# Antibody changes at the surface of a VRR-NUC domain-containing protein

The target is a VRR-NUC domain-containing protein from an unclassified Mesorhizobium.

Target sequence, possibly one domain of the protein: MSEHQIQVSIISYLDRVLPSTIRAVGVSNNPRSAIAGAKEKARGMRKGFPDILLTGAFHGLLEVKQEGSYLRPEQEEWRDFLAAQQVPVAVVRSIDDVRETLTGWGVRLREAA

Starting antibody Fv, with heavy chain (HC) and light chain (LC) each numbered sequentially: VH: EVQLQQSGAELVKPGASVKLSCTASGFDITELYIHWVKQRPEKGLEWIGRINPRYGVTKYDPKFQDKATITADTSSNTAYLQLSSLTSEDTAVYYCAGNTIDRGMYWGQGTTLTVSS VL: DIQMTQSPASLSASVGETVTITCRASGNIDGLLAWYQQKQGKSPQLLVYNANNLEDGVPSRFSGSGSGTQYSLKINSLQPEDFGSYYCQHEGGSPPTFGGGTKLEIK

Computed backbone of the complex, before any changes:
């Protein structure tokens, strides 16, 4: 399953289980071309920033990875910076990882619809 | 260009703790990731963990999570590896290695640790 | 985590020969691969970074290549000083995993 497919499934899951006080938003951090990348960087896109922002009554970030893949150096740097600012950040590879992560962060999840 | 100078050889008894040092020159340590690597005789390289001294953030291989503590003192440009509850399995050469975000590692000379009763 | 499989584990060759050492990554590492030389009793020394960039001061008879999951270190016209162990390493993420090493013996 590709990272794109994993992220789509995670977003769908989050839309079902997050309380109304917390929203999930995908973050565009992967430019389509060198020209698009330069334009997007000028508008504030940051290489390596985590894929999903949770915000509202809770704030945290999720980095989506395939099983067996690695964090790129720029992703590691972002995670180190965010950890130093006490921002919750987790690497997730599945819906089960997301559930465990949110539970560990103390986010109360709704029952499946 | 990055130079890492490690502390001298240690001979310690089982059950003790030891703190090894790694001092950088040529770069401010906050520009580097500092890794610690274990090498036993005729064995490969085992990554223990690393610190990002700029932020004080560490990561460890799970097998070393309860054995090793990595710290840094940015004012002395020095990183440290503390090993606790030493056993004969901890006898090895310990390397520090530093890298910037876009390059491979530059290695210190190694510190030989011998754990013997 | 990325696992690195390095081969061969040992290699004997004569001065003047050309040898190739390979590393396979368990997943795409996007060229984030380094090669090190470790001589007996010494620390590892960087030879190649980012798969194909030669570190300053390394003889041009060394070259790195590869992409995706397959990487190689080639040593042309072996010299007596090339004896030792060679390691590949995935440069990205944590842990920066190492290959098992190749012991190169000169006949």
């Amino acid at each position: 399953m590709s990272e794109h497919q994993i992220q789509v499934s995670i977003i769908s899951y989050l839309d079902r289980v997050l309380p109304s006080t917390i929203r999930a938003v995908g973050v565009s951090n992967n430019p389509r071309s060198a020209i698009a990348g330069a334009k997007e960087k000028a508008r504030g896109m940051r290489k390596g920033f985590p894929d999903i922002l949770l915000t509202g009554a809770f704030h945290g970030l999720l980095e989506v990875k395939q099983e067996g893949s690695y964090l790129r150096p720029e992703q590691e740097e972002w995670r180190d910076f965010l950890a130093a600012q006490q921002v919750p950040v987790a690497v997730v590879r599945s819906i089960d990882d997301v559930r465990e992560t949110l539970t560990g962060w103390g986010v109360r999840l709704r029952e499946a619809a | 260009e990055v130079q890492l100078q490690q502390s001298g050889a240690e001979l310690v008894k089982p059950g003790a703790s030891v703190k090894l040092s790694c001092t950088a020159s040529g770069f401010d340590i906050t520009e580097l990731y500092i890794h610690w690597v274990k090498q036993r005789p005729e064995k490969g390289l085992e990554w223990i963990g690393r610190i990002n001294p700029r932020y004080g953030v560490t990561k460890y291989d799970p097998k070393f999570q309860d054995k090793a503590t990595i710290t840094a003192d940015t004012s002395s440009n020095t990183a440290y590896l503390q090993l606790s509850s030493l056993t004969s399995e901890d006898t090895a050469v310990y390397y520090c290695a530093g890298n910037t975000i876009d390059r491979g590692m530059y290695w210190g000379q190694g510190t030989t640790l011998t754990v013997s009763s | 985590d990325i696992q690195m499989t390095q081969s061969p584990a040992s290699l004997s060759a004569s001065v003047g020969e050309t040898v190739t050492i390979t590393c396979r990554a368990s997943g795409n590492i996007d060229g984030l691969l380094a090669w090190y030389q470790q001589k007996q009793g010494k620390s590892p020394q960087l030879l190649v970074y980012n798969a194909n960039n030669l570190e300053d001061g390394v003889p041009s008879r060394f070259s790195g290549s590869g992409s995706g999951t397959q990487y190689s270190l080639k040593i042309n016209s072996l010299q007596p000083e090339d004896f030792g162990s060679y390691y590949c390493q995935h440069e990205g993420g944590s842990p920066p995993t190492f290959g098992g090493g190749t012991k190169l013996e000169i006949k």

All structures and outcomes here are computed predictions, untested by experiment.

## The acidic helix and the Tyr70 loop

What does HC Y33M + HC R50K + LC I29F do to the starting design, our first template? HC Tyr33 hydrogen-bonds to target Glu77 and Asp80, HC Arg50 forms salt bridges with target Glu76 and Asp80, and the LC Ile29 backbone hydrogen-bonds to target Tyr70.

The mutant is predicted to bind worse, and the model cannot place it reliably. Methionine lacks tyrosine's hydroxyl, and lysine spans neighboring acids less readily than arginine. Either could matter, as could the new phenylalanine.

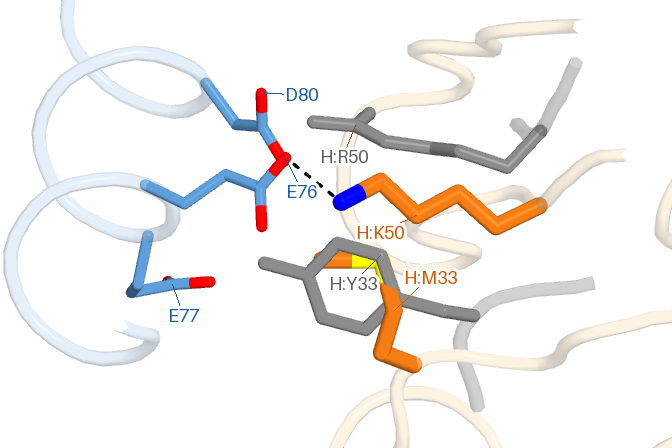
HC Y33M and HC R50K near target Glu76, Glu77 and Asp80, with old side chains gray, new ones orange and target residues blue. The close-ups each come from a single predicted structure, whose polar contacts are dashed; a bond that most other predictions lack is treated as absent in the text.

How does LC D30Q compare with the template? LC Asp30 hydrogen-bonds to target Tyr70 and forms a salt bridge with target Arg72.

This change is predicted to weaken binding, and no dependable pose emerges. Glutamine is longer and uncharged, so it probably cannot reproduce the way aspartate fits against this loop.

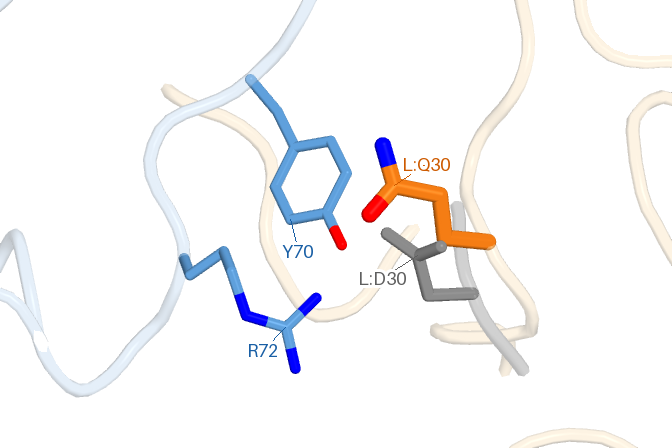
LC D30Q, laid onto the template's pose, beside target Tyr70 and Arg72.

What about LC D30E + LC G93A? Alongside LC Asp30, with its links to target Tyr70 and Arg72, this alters LC Gly93, which hydrogen-bonds backbone to backbone with target Leu71.

The predicted effect is negative, with the binding geometry unresolved. Glutamate keeps the charge but shares glutamine's extra length, hinting that reach matters at LC position 30. The alanine's contribution cannot be separated.

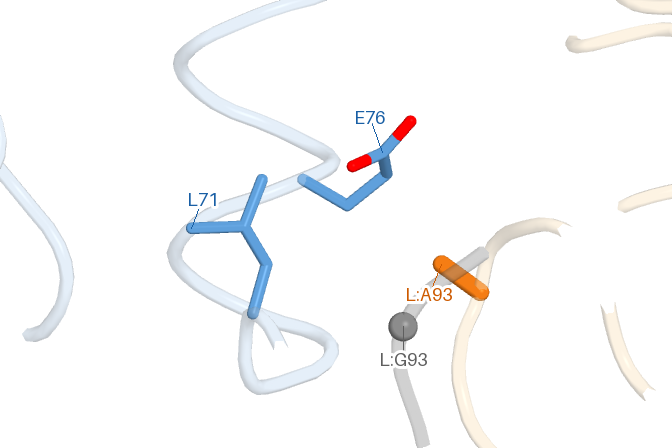
LC G93A near target Leu71 and Glu76.

What follows from HC Y33W + HC V57F? HC Tyr33 bonds to target Glu77 and Asp80, while HC Val57 rests against Asp80.

The pair is predicted to destabilize the complex, leaving no trustworthy pose. Tryptophan, like methionine, lacks the hydroxyl that suits these acids, and phenylalanine may be too large for the valine's place. Either change could be responsible.

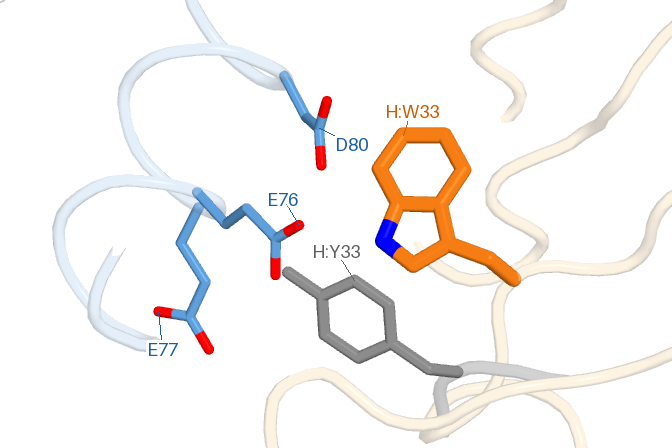
HC Y33W near target Glu76, Glu77 and Asp80.

How does HC Y55D + LC I29Y fare? HC Tyr55 hydrogen-bonds to target Glu77 and lies against Asp80, Phe81 and Ala84. LC Ile29 meets target Tyr70 through its backbone.

This mutant is predicted to be deleterious, and its placement is uncertain. Trading a ring for a carboxylate beside target acids could sacrifice packing and add repulsion, though the bulky LC tyrosine may contribute too.

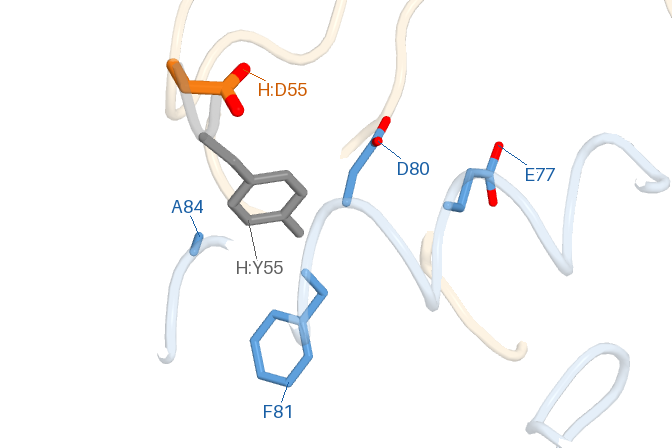
HC Y55D near target Glu77, Asp80, Phe81 and Ala84.

## Around Tyr70, Pro73 and the neighboring acids

What is the effect of LC I29D + LC G93I? Both original residues use backbone hydrogen bonds, LC Ile29 to target Tyr70 and LC Gly93 to target Leu71.

The mutant is predicted to bind better and becomes the template. LC Asp29 keeps the backbone bond to Tyr70. LC Ile93 gives up the Leu71 bond but packs against target Pro73 and Glu76. Covering the proline ring with a hydrophobic side chain is a plausible source of the gain, although neither change is tested alone.

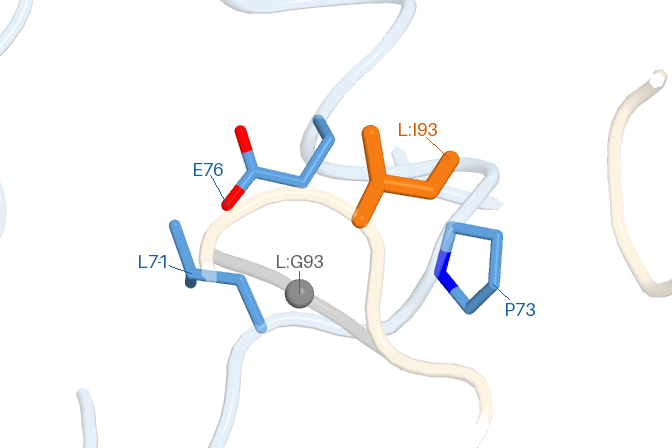
LC G93I near target Leu71, Pro73 and Glu76.

What happens with LC D29P? In the template, the LC Asp29 backbone hydrogen-bonds to target Tyr70.

Proline is predicted to weaken binding sharply, and the model settles on no convincing arrangement. Proline has no amide hydrogen and restricts backbone angles, so it may distort the loop that presents both this bond and LC Asp30.

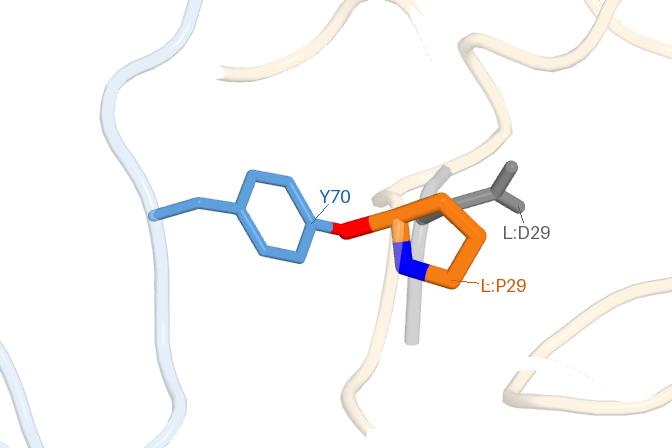
LC D29P beside target Tyr70.

How does the complex respond to HC R50L + HC N52D + LC S94Y? HC Arg50 pairs with target Glu76 and Asp80. HC Asn52 hydrogen-bonds to target Glu77 and Asp80 and packs against the latter, while LC Ser94 only grazes Glu76.

The predicted effect is strongly negative, with no reliable pose. The HC changes remove a positive charge and turn a hydrogen-bond donor into an acid, both probably ill suited to an acidic helix. The tyrosine's role is unknown.

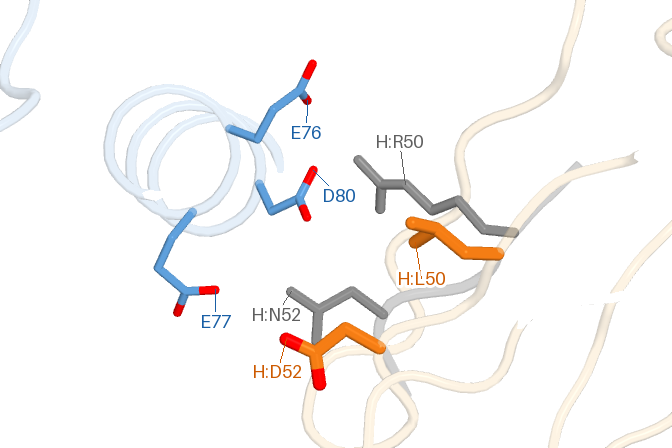
HC N52D and HC R50L, laid onto the template's pose, near target Glu76, Glu77 and Asp80.

What comes of HC Y55W + LC N28Y + LC D29Y? HC Tyr55 covers target Asp80, Phe81 and Ala84. LC Asn28 brushes target Tyr70, to which the LC Asp29 backbone bonds.

The mutant is predicted to bind far worse and cannot be positioned with confidence. Every change adds bulk, so crowding is plausible, but its location is unclear. Each mutant with an aromatic residue at LC position 29 has lost ground, always in company with other changes.

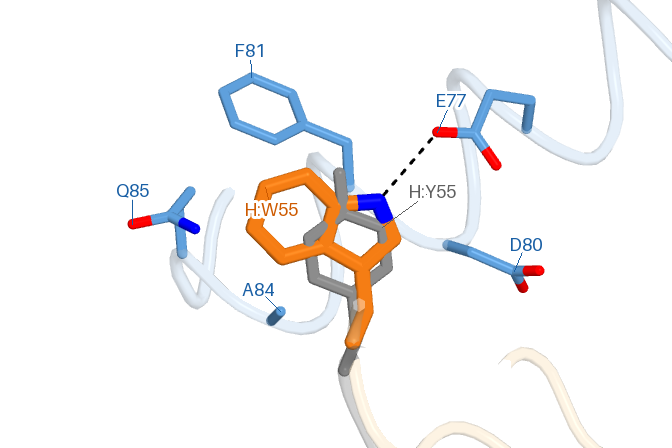
HC Y55W near target Glu77, Asp80, Phe81, Ala84 and Gln85.

Where does LC D29T + LC L32F stand? LC Asp29 makes its backbone bond to target Tyr70, and LC Leu32 nestles against target Tyr70 and Pro73.

These changes are predicted to destabilize the complex greatly, and the contacts cannot be read reliably. A rigid phenyl ring may not fit where leucine does, though an effect of threonine on the loop cannot be excluded.

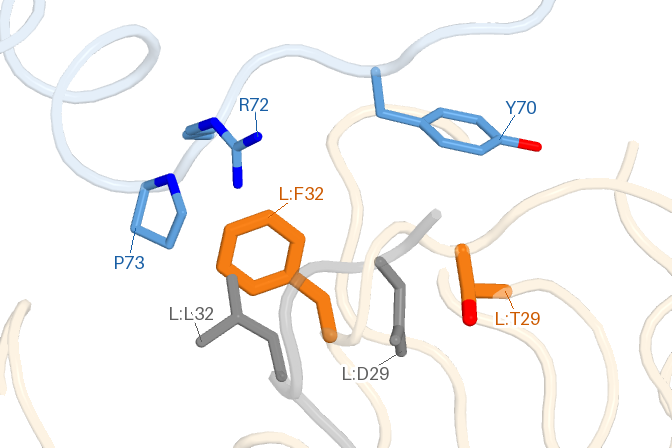
LC L32F and LC D29T near target Tyr70, Arg72 and Pro73.

What does HC I29L + HC N99R + LC I93E do? Neither HC Ile29 nor HC Asn99 touches the target consistently, whereas LC Ile93 packs against target Pro73 and Glu76.

The combination is predicted to be highly deleterious and yields no credible pose. Glutamate is the likeliest cause, since it replaces a hydrophobic contact with a negative charge near Glu76, but this mutant does not isolate it.

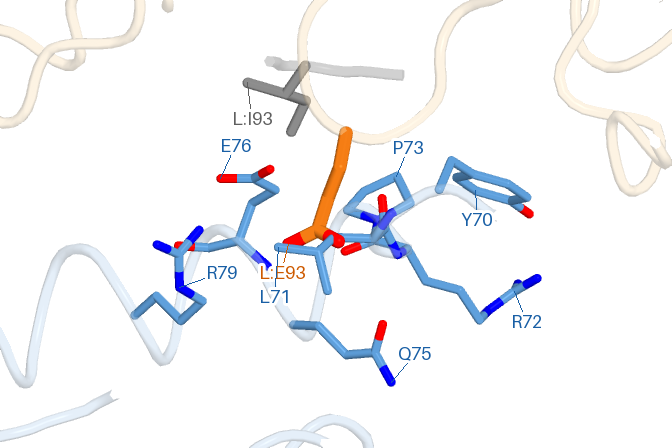
LC I93E, laid onto the template's pose, near target Tyr70, Pro73, Glu76 and Arg79.

## The HC loops along the helix

How does HC K59R compare? HC Lys59 forms a salt bridge with target Glu76 and sits close to the like-charged target Arg79.

The change is predicted to strengthen binding and is carried forward. HC Arg59 now bridges to target Asp80 in place of Glu76 and packs against Arg79. HC Arg50 also comes near Arg79, and LC Ser94 gains a hydrogen bond to Glu76. Arginine's flat guanidinium group can lie against another arginine when acids offset the charge, which may explain why it suits this mixed patch.

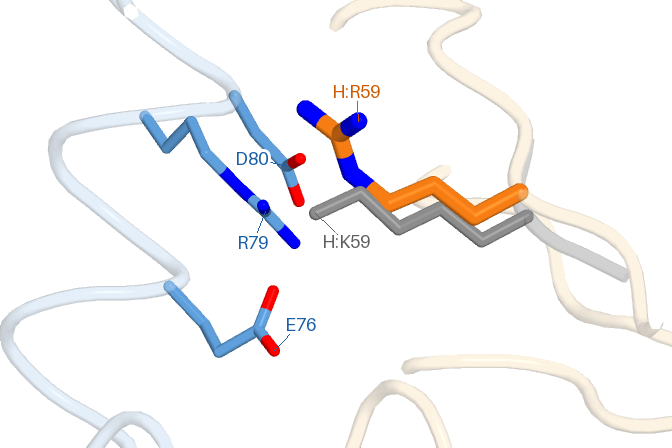
HC K59R near target Glu76, Arg79 and Asp80.

What about HC V57I + HC I101L + LC E91Q? HC Val57 leans on target Asp80 and HC Ile101 on target Pro73, while LC Glu91 has no lasting target contact.

The predicted effect is positive, making this the new template. HC Ile57 reaches target Ala83 as well as Asp80, HC Leu101 stays on Pro73, and LC Gln91 just skims that proline. Modestly adjusted packing may help, as may removing a negative charge near an acidic surface, but the credit cannot be divided.

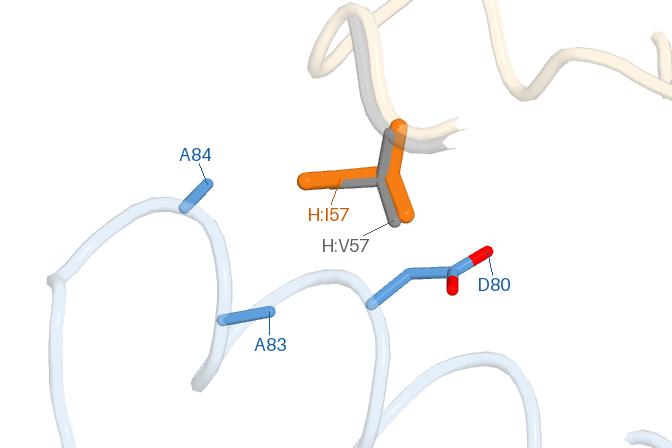
HC V57I near target Asp80, Ala83 and Ala84.

What results from HC N99R + HC R103S + LC P96T? None of the original residues, HC Asn99, HC Arg103 or LC Pro96, holds a steady contact with the target.

Together the changes are predicted to be beneficial, and all enter the template. HC Arg99 lightly touches target Pro73, while HC Ser103 and LC Thr96 still make no consistent contact. HC Leu101 gains packing against target Glu77, and HC Ile57 loses Ala83. These contacts do not clearly explain the gain, which may reflect shifted loops. Arg99's presence here also suggests that it was not the main problem in the earlier LC I93E mutant.

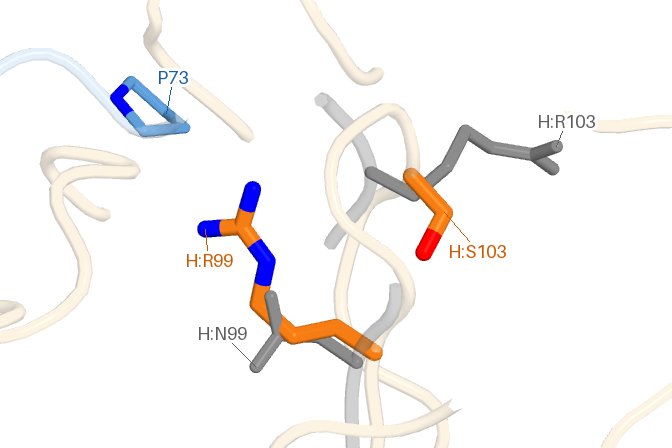
HC N99R and HC R103S, shown with target Pro73.

## The Tyr70–Pro73 patch and the Glu76–Asp80 pair

What happens with LC L32G? LC Leu32 packs against target Tyr70 and Pro73.

This mutant is predicted to bind worse. LC Gly32 has no stable target contact, and LC Asp29 and Asp30 lose their hydrogen bonds to Tyr70. New contacts do not compensate: the LC Ile2 backbone bonds to Tyr70, LC Pro95 packs against it, and HC Tyr55 bonds to target Glu77. Leucine probably helps seat Tyr70 for the neighboring bonds.

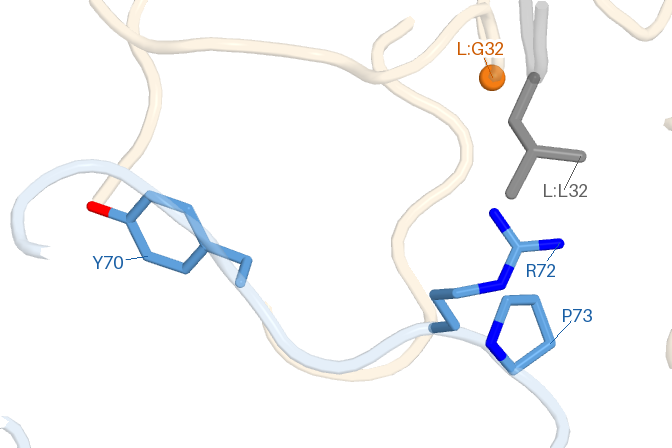
LC L32G near target Tyr70, Arg72 and Pro73.

How does HC R50E fare? HC Arg50 forms salt bridges with target Glu76 and Asp80 and lies near target Arg79.

The change is predicted to destabilize the complex severely, with no well-defined pose. Glutamate probably turns attraction to the acids into repulsion, outweighing any relief near Arg79. Mutants containing lysine or leucine here also fell behind, consistent with a preference for arginine.

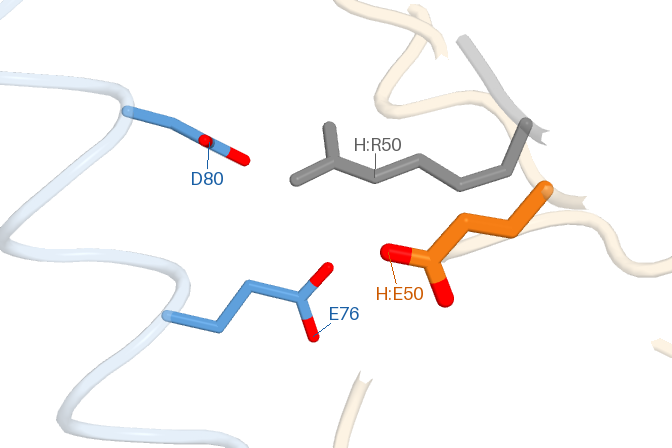
HC R50E near target Glu76 and Asp80.

## What the target wants from a binder

The best design carries HC V57I + K59R + N99R + I101L + R103S and LC I29D + E91Q + G93I + P96T. It is predicted to bind far better than the starting design, although its modelled interface is only moderately confident.

Its sequence is: VH: EVQLQQSGAELVKPGASVKLSCTASGFDITELYIHWVKQRPEKGLEWIGRINPRYGITRYDPKFQDKATITADTSSNTAYLQLSSLTSEDTAVYYCAGRTLDSGMYWGQGTTLTVSS VL: DIQMTQSPASLSASVGETVTITCRASGNDDGLLAWYQQKQGKSPQLLVYNANNLEDGVPSRFSGSGSGTQYSLKINSLQPEDFGSYYCQHQGISPTTFGGGTKLEIK

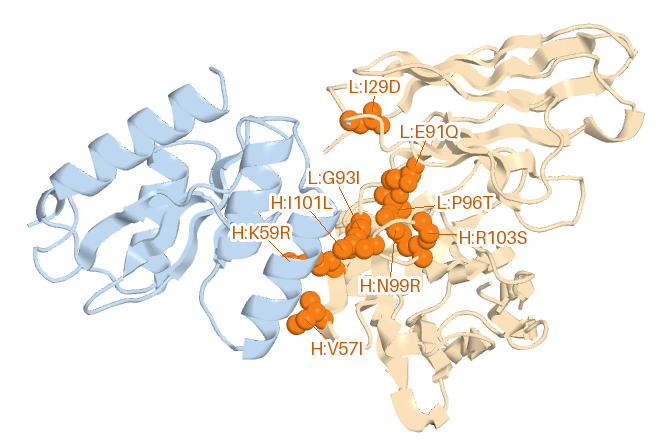
The final complex, with the target pale blue, the antibody pale orange and side chains that differ from the start as orange spheres.

Along the target's acidic helix, the predictions favor positive charges and hydrogen-bond donors. HC Arg50 and Arg59 both pair with target Glu76 and Asp80 in the final model, HC Tyr33 and Asn52 bond to Glu77 and Asp80, and LC Ser94 bonds to Glu76. HC Tyr55 adds an aromatic cover over Asp80, Phe81 and Ala84, with HC Ile57 alongside.

Around target Pro73, they favor medium-sized aliphatic side chains: LC Leu32, LC Ile93 and HC Leu101. Target Tyr70 is held by LC Ile2, Leu32 and His90, the backbone of LC Asp29, and LC Asp30, whose short acidic side chain also pairs with target Arg72.

The predictions most clearly disfavor an acid at HC 50, proline at LC 29, glutamine at LC 30 and glycine at LC 32. On weaker evidence from combined changes, they also argue against acids at HC 52, HC 55 or LC 93, and against introducing larger aromatic residues into this interface.